Client: The target is a bacterial VOC domain-containing protein: MRRASLVLALSFVLLAGAVRAEDRAPRQPAPGPGLVAWFDITSSDLAASQAFYGKLFGWTFGVIEGTDLAVEIVNDGTAIGTLRVAEGALSPFDGVVYVQVGDVKASCTRVKQLGGTIAPGFPWDLPGGRGAIALLLDPSGHPLGMFSPTPMDPKGAAQGAQGQ

My starting minibinder is: SEELLEELEALIEDLKEYIESIADSPDFAEELNEPGFLDDAYERLKEIADEYPDVAKDPVVRSHIEALFGILIMIAIMARNADDDDDDDDD

A model of the two together, with the target as the first chain:
């Protein structure tokens, strides 16, 4: 039974209003195309999971001011992902792994050619020139994230408006 | 059924309208780091979905809502870390 037909179709418009970060090194190095760049894992008991992973891997956890439902996962001073509260019944799509790609827009086209789909509203350019992301569903309906540190050039849209 | 498709389309429209309303802010990423803002956004996403209970109970739809929250958190972390580094570089 394909549940992908009920997948929520979303469209986003991102404005480039974020604080610029061009003067800074990223907290997590871009590991390269085909490698995991970020991950999002969930827990029904955030404090228990923090204690467990802290002891198991030596991770530390940063406060996120906007929510008590999630913490930043830090390994040796580098942010590597998010640990957040899961709600509701078990779902095969709890949490997301983000694999780095070279060009998110080109990869979205490739996903469709290979029989997958791109969640509506994606791809996005990340604020502060930090890159771009997309969510995909593979042909079996499993979600995965794609990330690139290279933005999809929003400056080109302004230059292309010369159709006077 | 046709009723489920109509509910799904309405849910999509309502979520799109909400996301566009917060994404239109020039300070979008900084607003995500305001105390309680992400909690409010998450509650709003769930409230919108609860208006369409037959489609929202589908585990795939619920997972999509959770993934959206995870992405907002990721953006908030990236924006916060950029601001902290900027302030320290002056010293």
């Amino acid at each position: 039974m394909r549940r992908a037909s009920l997948v929520l179709a979303l469209s986003f418009v991102l404005l480039a209003g974020a604080v610029r970060a061009e003067d800074r090194a990223p907290r997590q190095p871009a590991p390269g195309p085909g490698l995991v760049a970020w991950f999002d894992i969930t827990s029904s008991d955030l404090a228990a999971s923090q204690a467990f992973y802290g002891k198991l891997f030596g991770w530390t956890f940063g406060v996120i001011e906007g929510t008590d439902l999630a913490v930043e996962i830090v390994n040796d001073g580098t942010a590597i992902g998010t640990l957040r509260v899961a709600e509701g019944a078990l779902s095969p799509f709890d949490g997301v792994v983000y694999v780095q790609v070279g060009d998110v827009k080109a990869s979205c086209t490739r996903v469709k050619q290979l029989g997958g789909t791109i969640a509506p509203g994606f791809p996005w350019d990340l604020p502060g020139g930090r890159g771009a992301i997309a969510l995909l569903l593979d042909p079996s309906g499993h979600p995965l994230g794609m990330f690139s540190p290279t933005p999809m050039d929003p400056k080109g849209a302004a230059q292309g408006a010369q159709g006077q | 059924s046709e009723e489920l498709l109509e509910e799904l389309e309405a849910l999509i429209e309502d979520l799109k309208e909400y996301i566009e309303s917060i994404a239109d802010s020039p300070d979008f990423a900084e607003e995500l780091n305001e105390p309680g803002f992400l909690d409010d956004a998450y509650e709003r996403l769930k409230e919108i979905a609860d208006e369409y209970p037959d489609v929202a109970k589908d585990p795939v739809v619920r997972s999509h809502i959770e993934a959206l929250f995870g992405i907002l958190i990721m953006i908030a972390i990236m924006a916060r870390n950029a601001d902290d580094d900027d302030d320290d570089d002056d010293d």

Where does it sit?

Consultant: Its fifth helix lies across target strands bearing W38, Y98, I133 and L135, with charged E72 and R84 alongside. Its third helix meets the target loop around T67. All structures and binding effects here come from prediction, not laboratory measurement.

Client: What about A to W at position 82 and D to E at position 83?

Consultant: The mutant ranks about level with the parent, our running best, which stays. Binder position 82 only grazes target R130 either way, and 83 has no lasting partner.

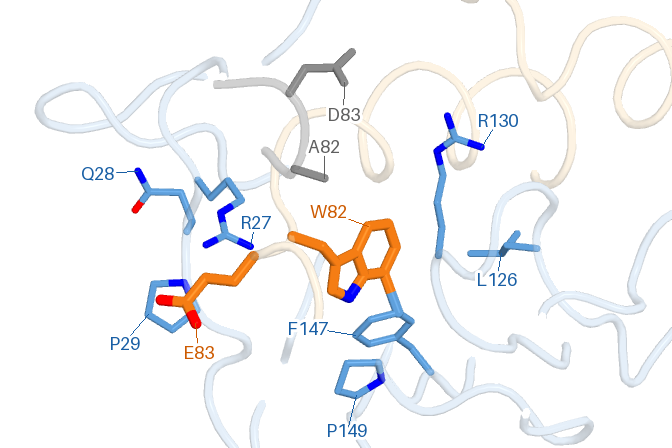
A to W at 82 and D to E at 83 near target R130 and F147, old binder overlaid on the new pose, with old side chains gray, new ones orange and target residues blue. Only one of the repeated predictions is pictured each time, with dashes for its possible hydrogen bonds; the text follows the consensus of the predictions, so the two can differ.

Client: E to Y at position 34, Y to F at 42 and D to N at 83?

Consultant: Predicted binding holds steady, so the parent stays. Without its hydroxyl, binder residue 42 keeps target L69 but loses E87. Neither other new residue engages the target.

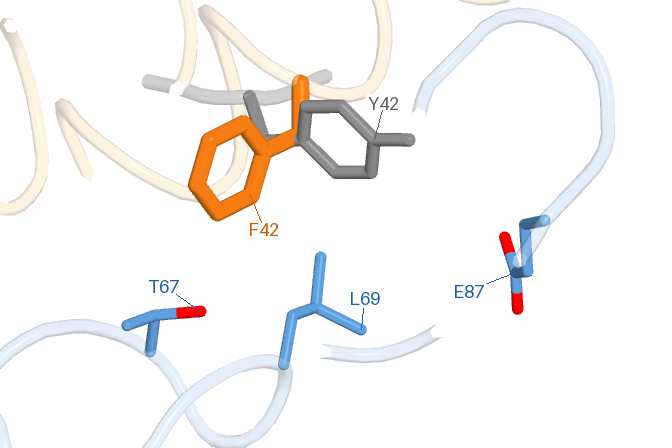
Y to F at 42, with target T67, L69 and E87.

Client: E to L at position 9 and L to M at 68?

Consultant: A large predicted gain makes this the parent. In helix 1, binder L9 meets target P120, where glutamate had no partner. Binder M68 rests against target W124, whereas leucine only brushed F122. The binder repositions, and its E20 hydrogen-bonds to target W124. Both edits plausibly suit this nonpolar patch, though their shares are unknown.

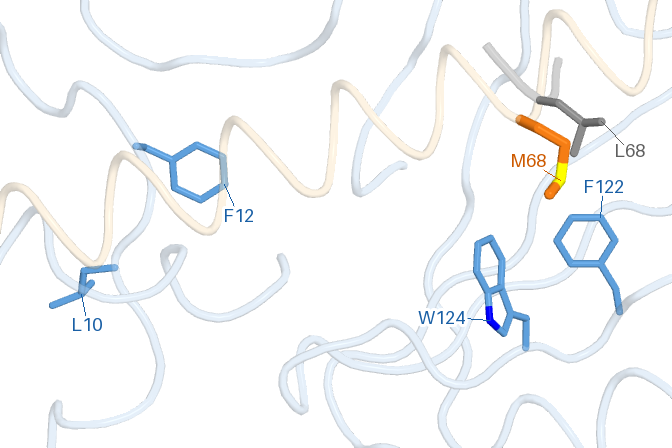
L to M at 68, with target F122 and W124.

Client: N to D at position 33, R to L at 80 and N to A at 81?

Consultant: The modelled interface deteriorates sharply. All three originals touch the target only lightly. Binder L80 and A81 make backbone hydrogen bonds to target R24 and R130, but binder residues 32, 37 and 38 lose theirs to target G66, which may matter more.

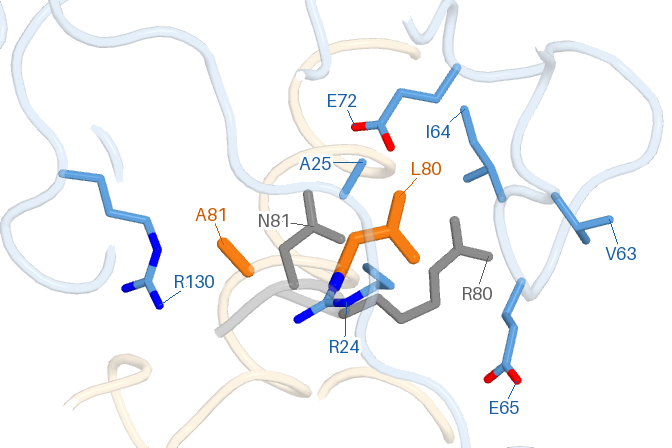
R to L at 80 and N to A at 81, with target R24, E65 and R130.

Client: L to A at position 38 and I to V at 73?

Consultant: This mutant ranks worse. Binder A38 keeps its backbone bond to target G66 but covers less of that loop, and neighboring hydrogen bonds disappear. Binder V73 retains target A70 and adds T82, so I suspect the weakened loop grip.

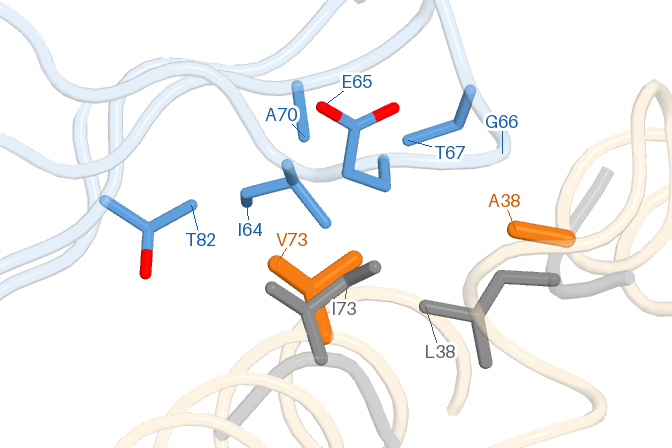
L to A at 38 and I to V at 73, with target G66, T67, A70 and T82.

Client: D to A at position 39 and E to K at 66?

Consultant: Together they are predicted to diminish binding greatly. Binder D39 hydrogen-bonds to target G66, T67 and D68, while alanine holds nothing. Binder K66 lies against target D94, abandoning glutamate's salt bridge to R84. Either loss could be responsible.

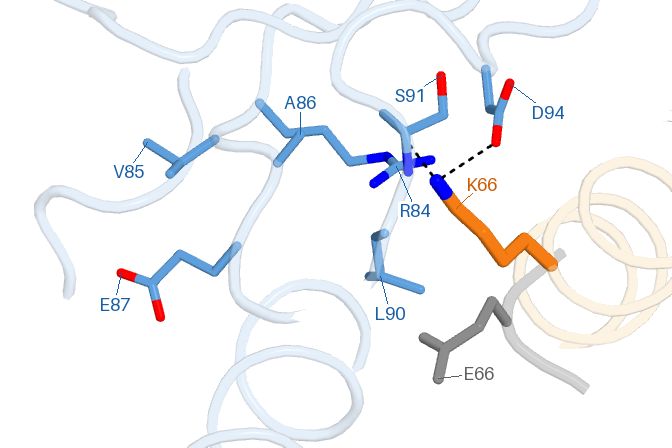
E to K at 66, with target R84, E87 and D94.

Client: H to K at position 64, M to R at 74 and M to F at 78?

Consultant: It underperforms badly in silico, with no reliable placement. In the parent, binder H64 touches target A119 and P120, M74 nestles among target W38, Y98 and I133, and M78 reaches target F147. Burying charge at 74 is probably costly, but that edit is not isolated.

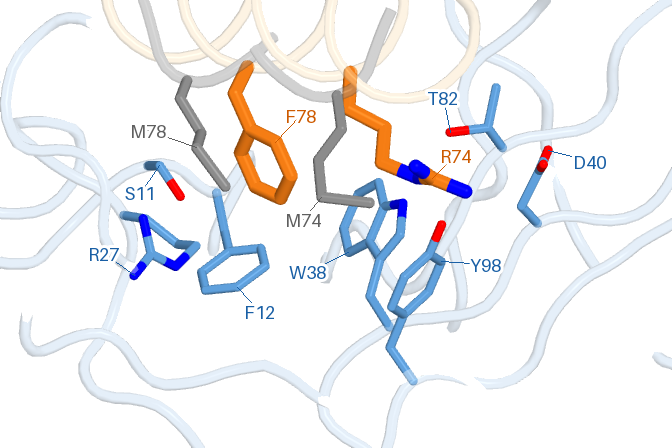
M to R at 74 and M to F at 78, overlaid on the parent's pose, with target W38, D40 and Y98.

Client: I to V at position 12 and I to Q at 19?

Consultant: The predicted loss is large, and the docking becomes uncertain. The parent's I12 and I19 cover target P120 and W124. Smaller or more polar replacements may loosen helix 1 there.

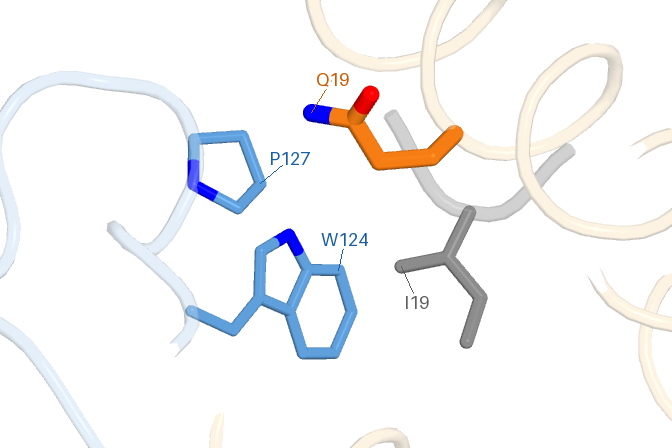
I to Q at 19, overlaid on the parent's pose, with target W124 and P127.

Client: K to H at position 16, D to L at 39 and M to F at 68?

Consultant: The mutant ranks far worse and docks differently. Binder H16 keeps target W124 but loses lysine's bond to the G121 backbone. Binder L39 trades hydrogen bonds for a glancing touch on target L69, and F68 lacks methionine's hold on target W124.

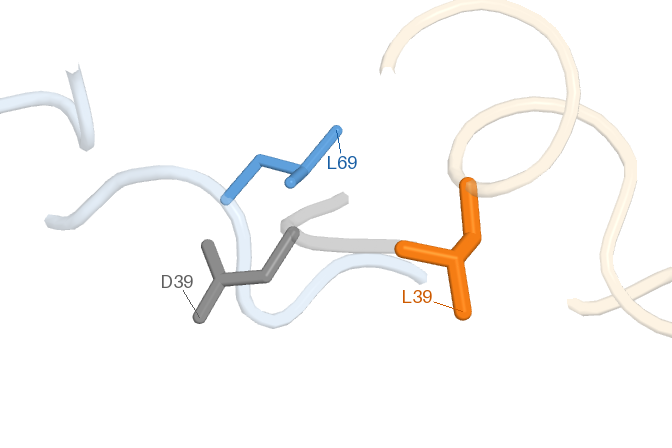
D to L at 39 beside target L69, old binder overlaid on the new pose.

Client: K to P at position 16 and A to L at 82?

Consultant: It falls far behind in silico, without a dependable binding position. The parent's K16 engages target G121 and W124, while its A82 has no steady contact. Proline removes the amine and may distort helix 1.

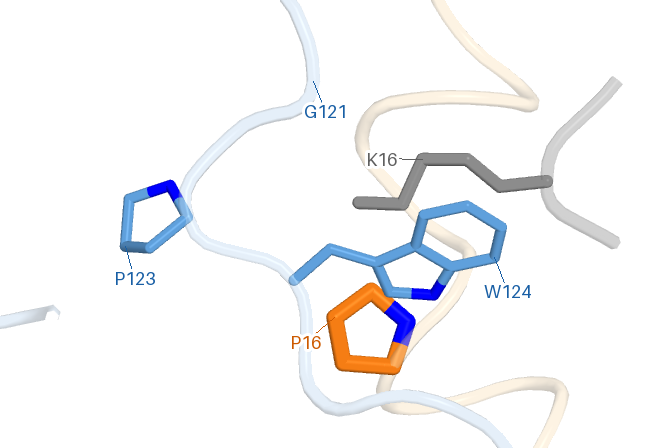
K to P at 16, overlaid on the parent's pose, with target G121, P123 and W124.

Client: G to Q at position 36 and D to H at 39?

Consultant: The modelled interface deteriorates. Binder G36 skims target G66 and D39 grips that loop, but neither replacement holds on. Every substitution at 39 loses those bonds, suggesting aspartate fits, although each has companion edits.

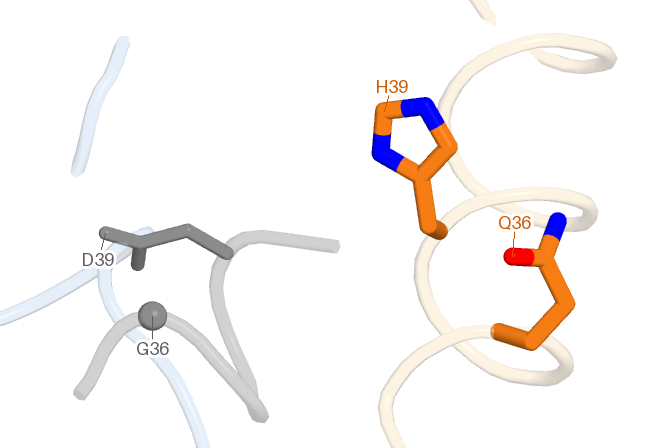
G to Q at 36 and D to H at 39, old binder overlaid on the new pose, with no target residue near enough to draw.

Client: N to D at position 33, G to D at 70 and A to D at 79?

Consultant: That is a predicted loss. Binder residue 33 still grazes target E65, while D70 and D79 turn faint contacts with target R84 and R130 into salt bridges. However, binder D70 also presses against target D40, so repulsion and crowding may outweigh them.

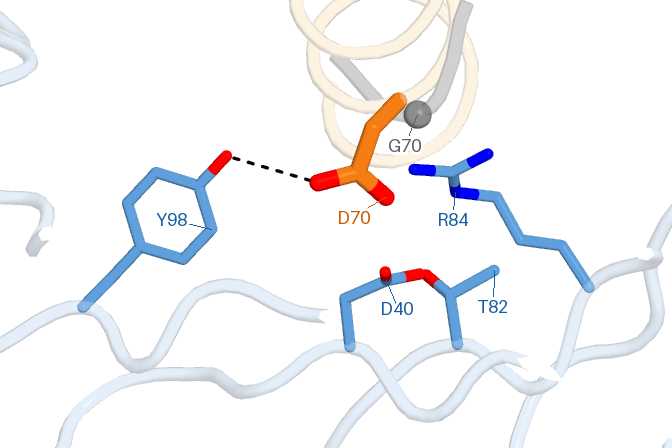
G to D at 70, with target D40, R84 and Y98.

Client: Y to Q at position 42, H to F at 64 and R to K at 80?

Consultant: This mutant outperforms the parent in silico and replaces it. Binder F64 keeps target A119 and exchanges P120 for L135 and L137, a natural setting for a nonpolar ring. Binder K80 forms a salt bridge with target E65, which arginine only brushed. Together they may outweigh position 42 releasing target L69 and E87.

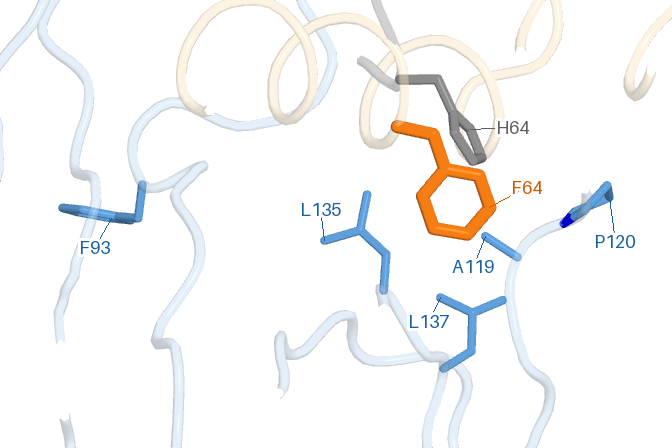
H to F at 64, with target A119, L135 and L137.

Client: P to L at position 59 and I to K at 77?

Consultant: The ranking is essentially unchanged, and the parent stays. Binder L59 gains slight contact with target S91 and P92. Binder K77 gives up target W38, keeps I64 and forms a salt bridge with E72, possibly an even trade.

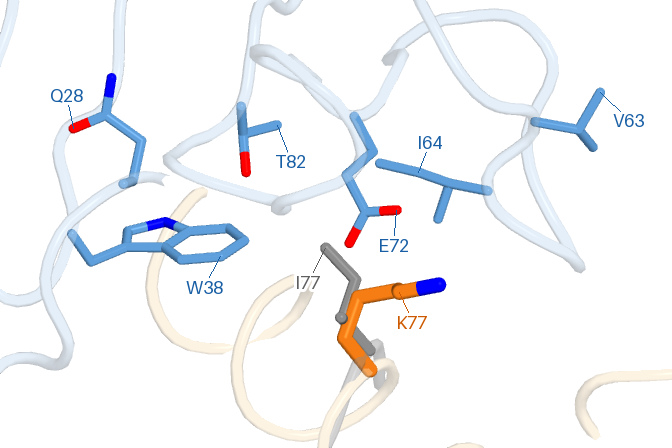
I to K at 77, with target W38, I64 and E72.

Client: D to L at position 24 and D to L at 54?

Consultant: They are predicted to diminish binding. Binder L24 still touches target P127 but cannot make aspartate's hydrogen bond to the G128 backbone, a plausible cause. Position 54 stays unengaged.

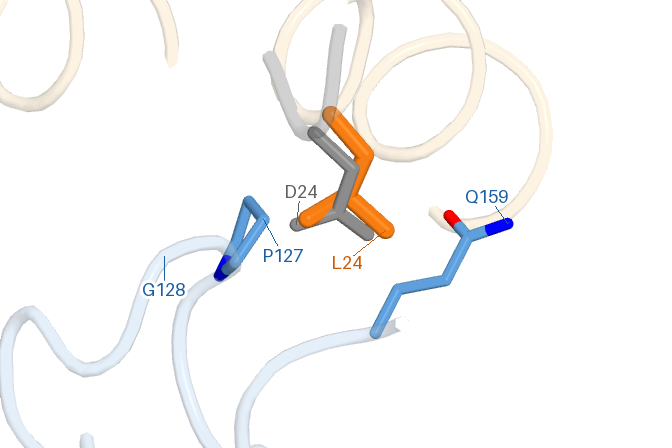
D to L at 24, with target P127 and G128.

Client: D to T at position 58 and I to K at 77?

Consultant: This one ranks worse. Binder K77 again pairs with target E72, now losing both W38 and I64. Position 58 has no steady partner either way, so contacts only partly explain the difference from the earlier K77 mutant.

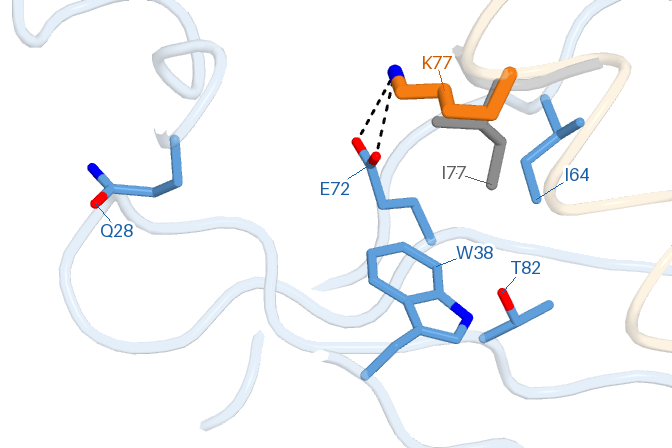
I to K at 77, with target W38, I64 and E72.

Client: Which design comes out best?

Consultant: The one carrying L9, Q42, F64, M68 and K80, which ranks far better than the start and has a confidently predicted interface: SEELLEELLALIEDLKEYIESIADSPDFAEELNEPGFLDDAQERLKEIADEYPDVAKDPVVRSFIEAMFGILIMIAIMAKNADDDDDDDDD

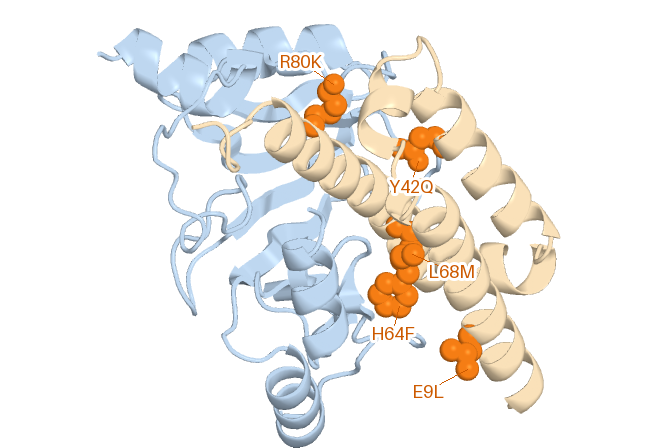
The final complex, target pale blue and binder pale orange, with side chains changed from the start as orange spheres.

Client: What does this target want?

Consultant: The predictions favor a nonpolar face: binder F64 against target L135 and L137, M74 and I77 against target W38, and M78 against target F147. Binder L9 covers target P120, while I19, M68 and I71 surround target W124.

They also favor polar anchors: binder D39 at target G66 and T67, K16 and D24 at the target's G121 and G128 backbone, and E66 and K80 opposite target R84 and E65.

They disfavor mutants that strip those anchors, shrink binder L38, put proline in helix 1, or place charge at binder positions 70 or 74. Since these edits come in combinations, each individual preference remains an inference.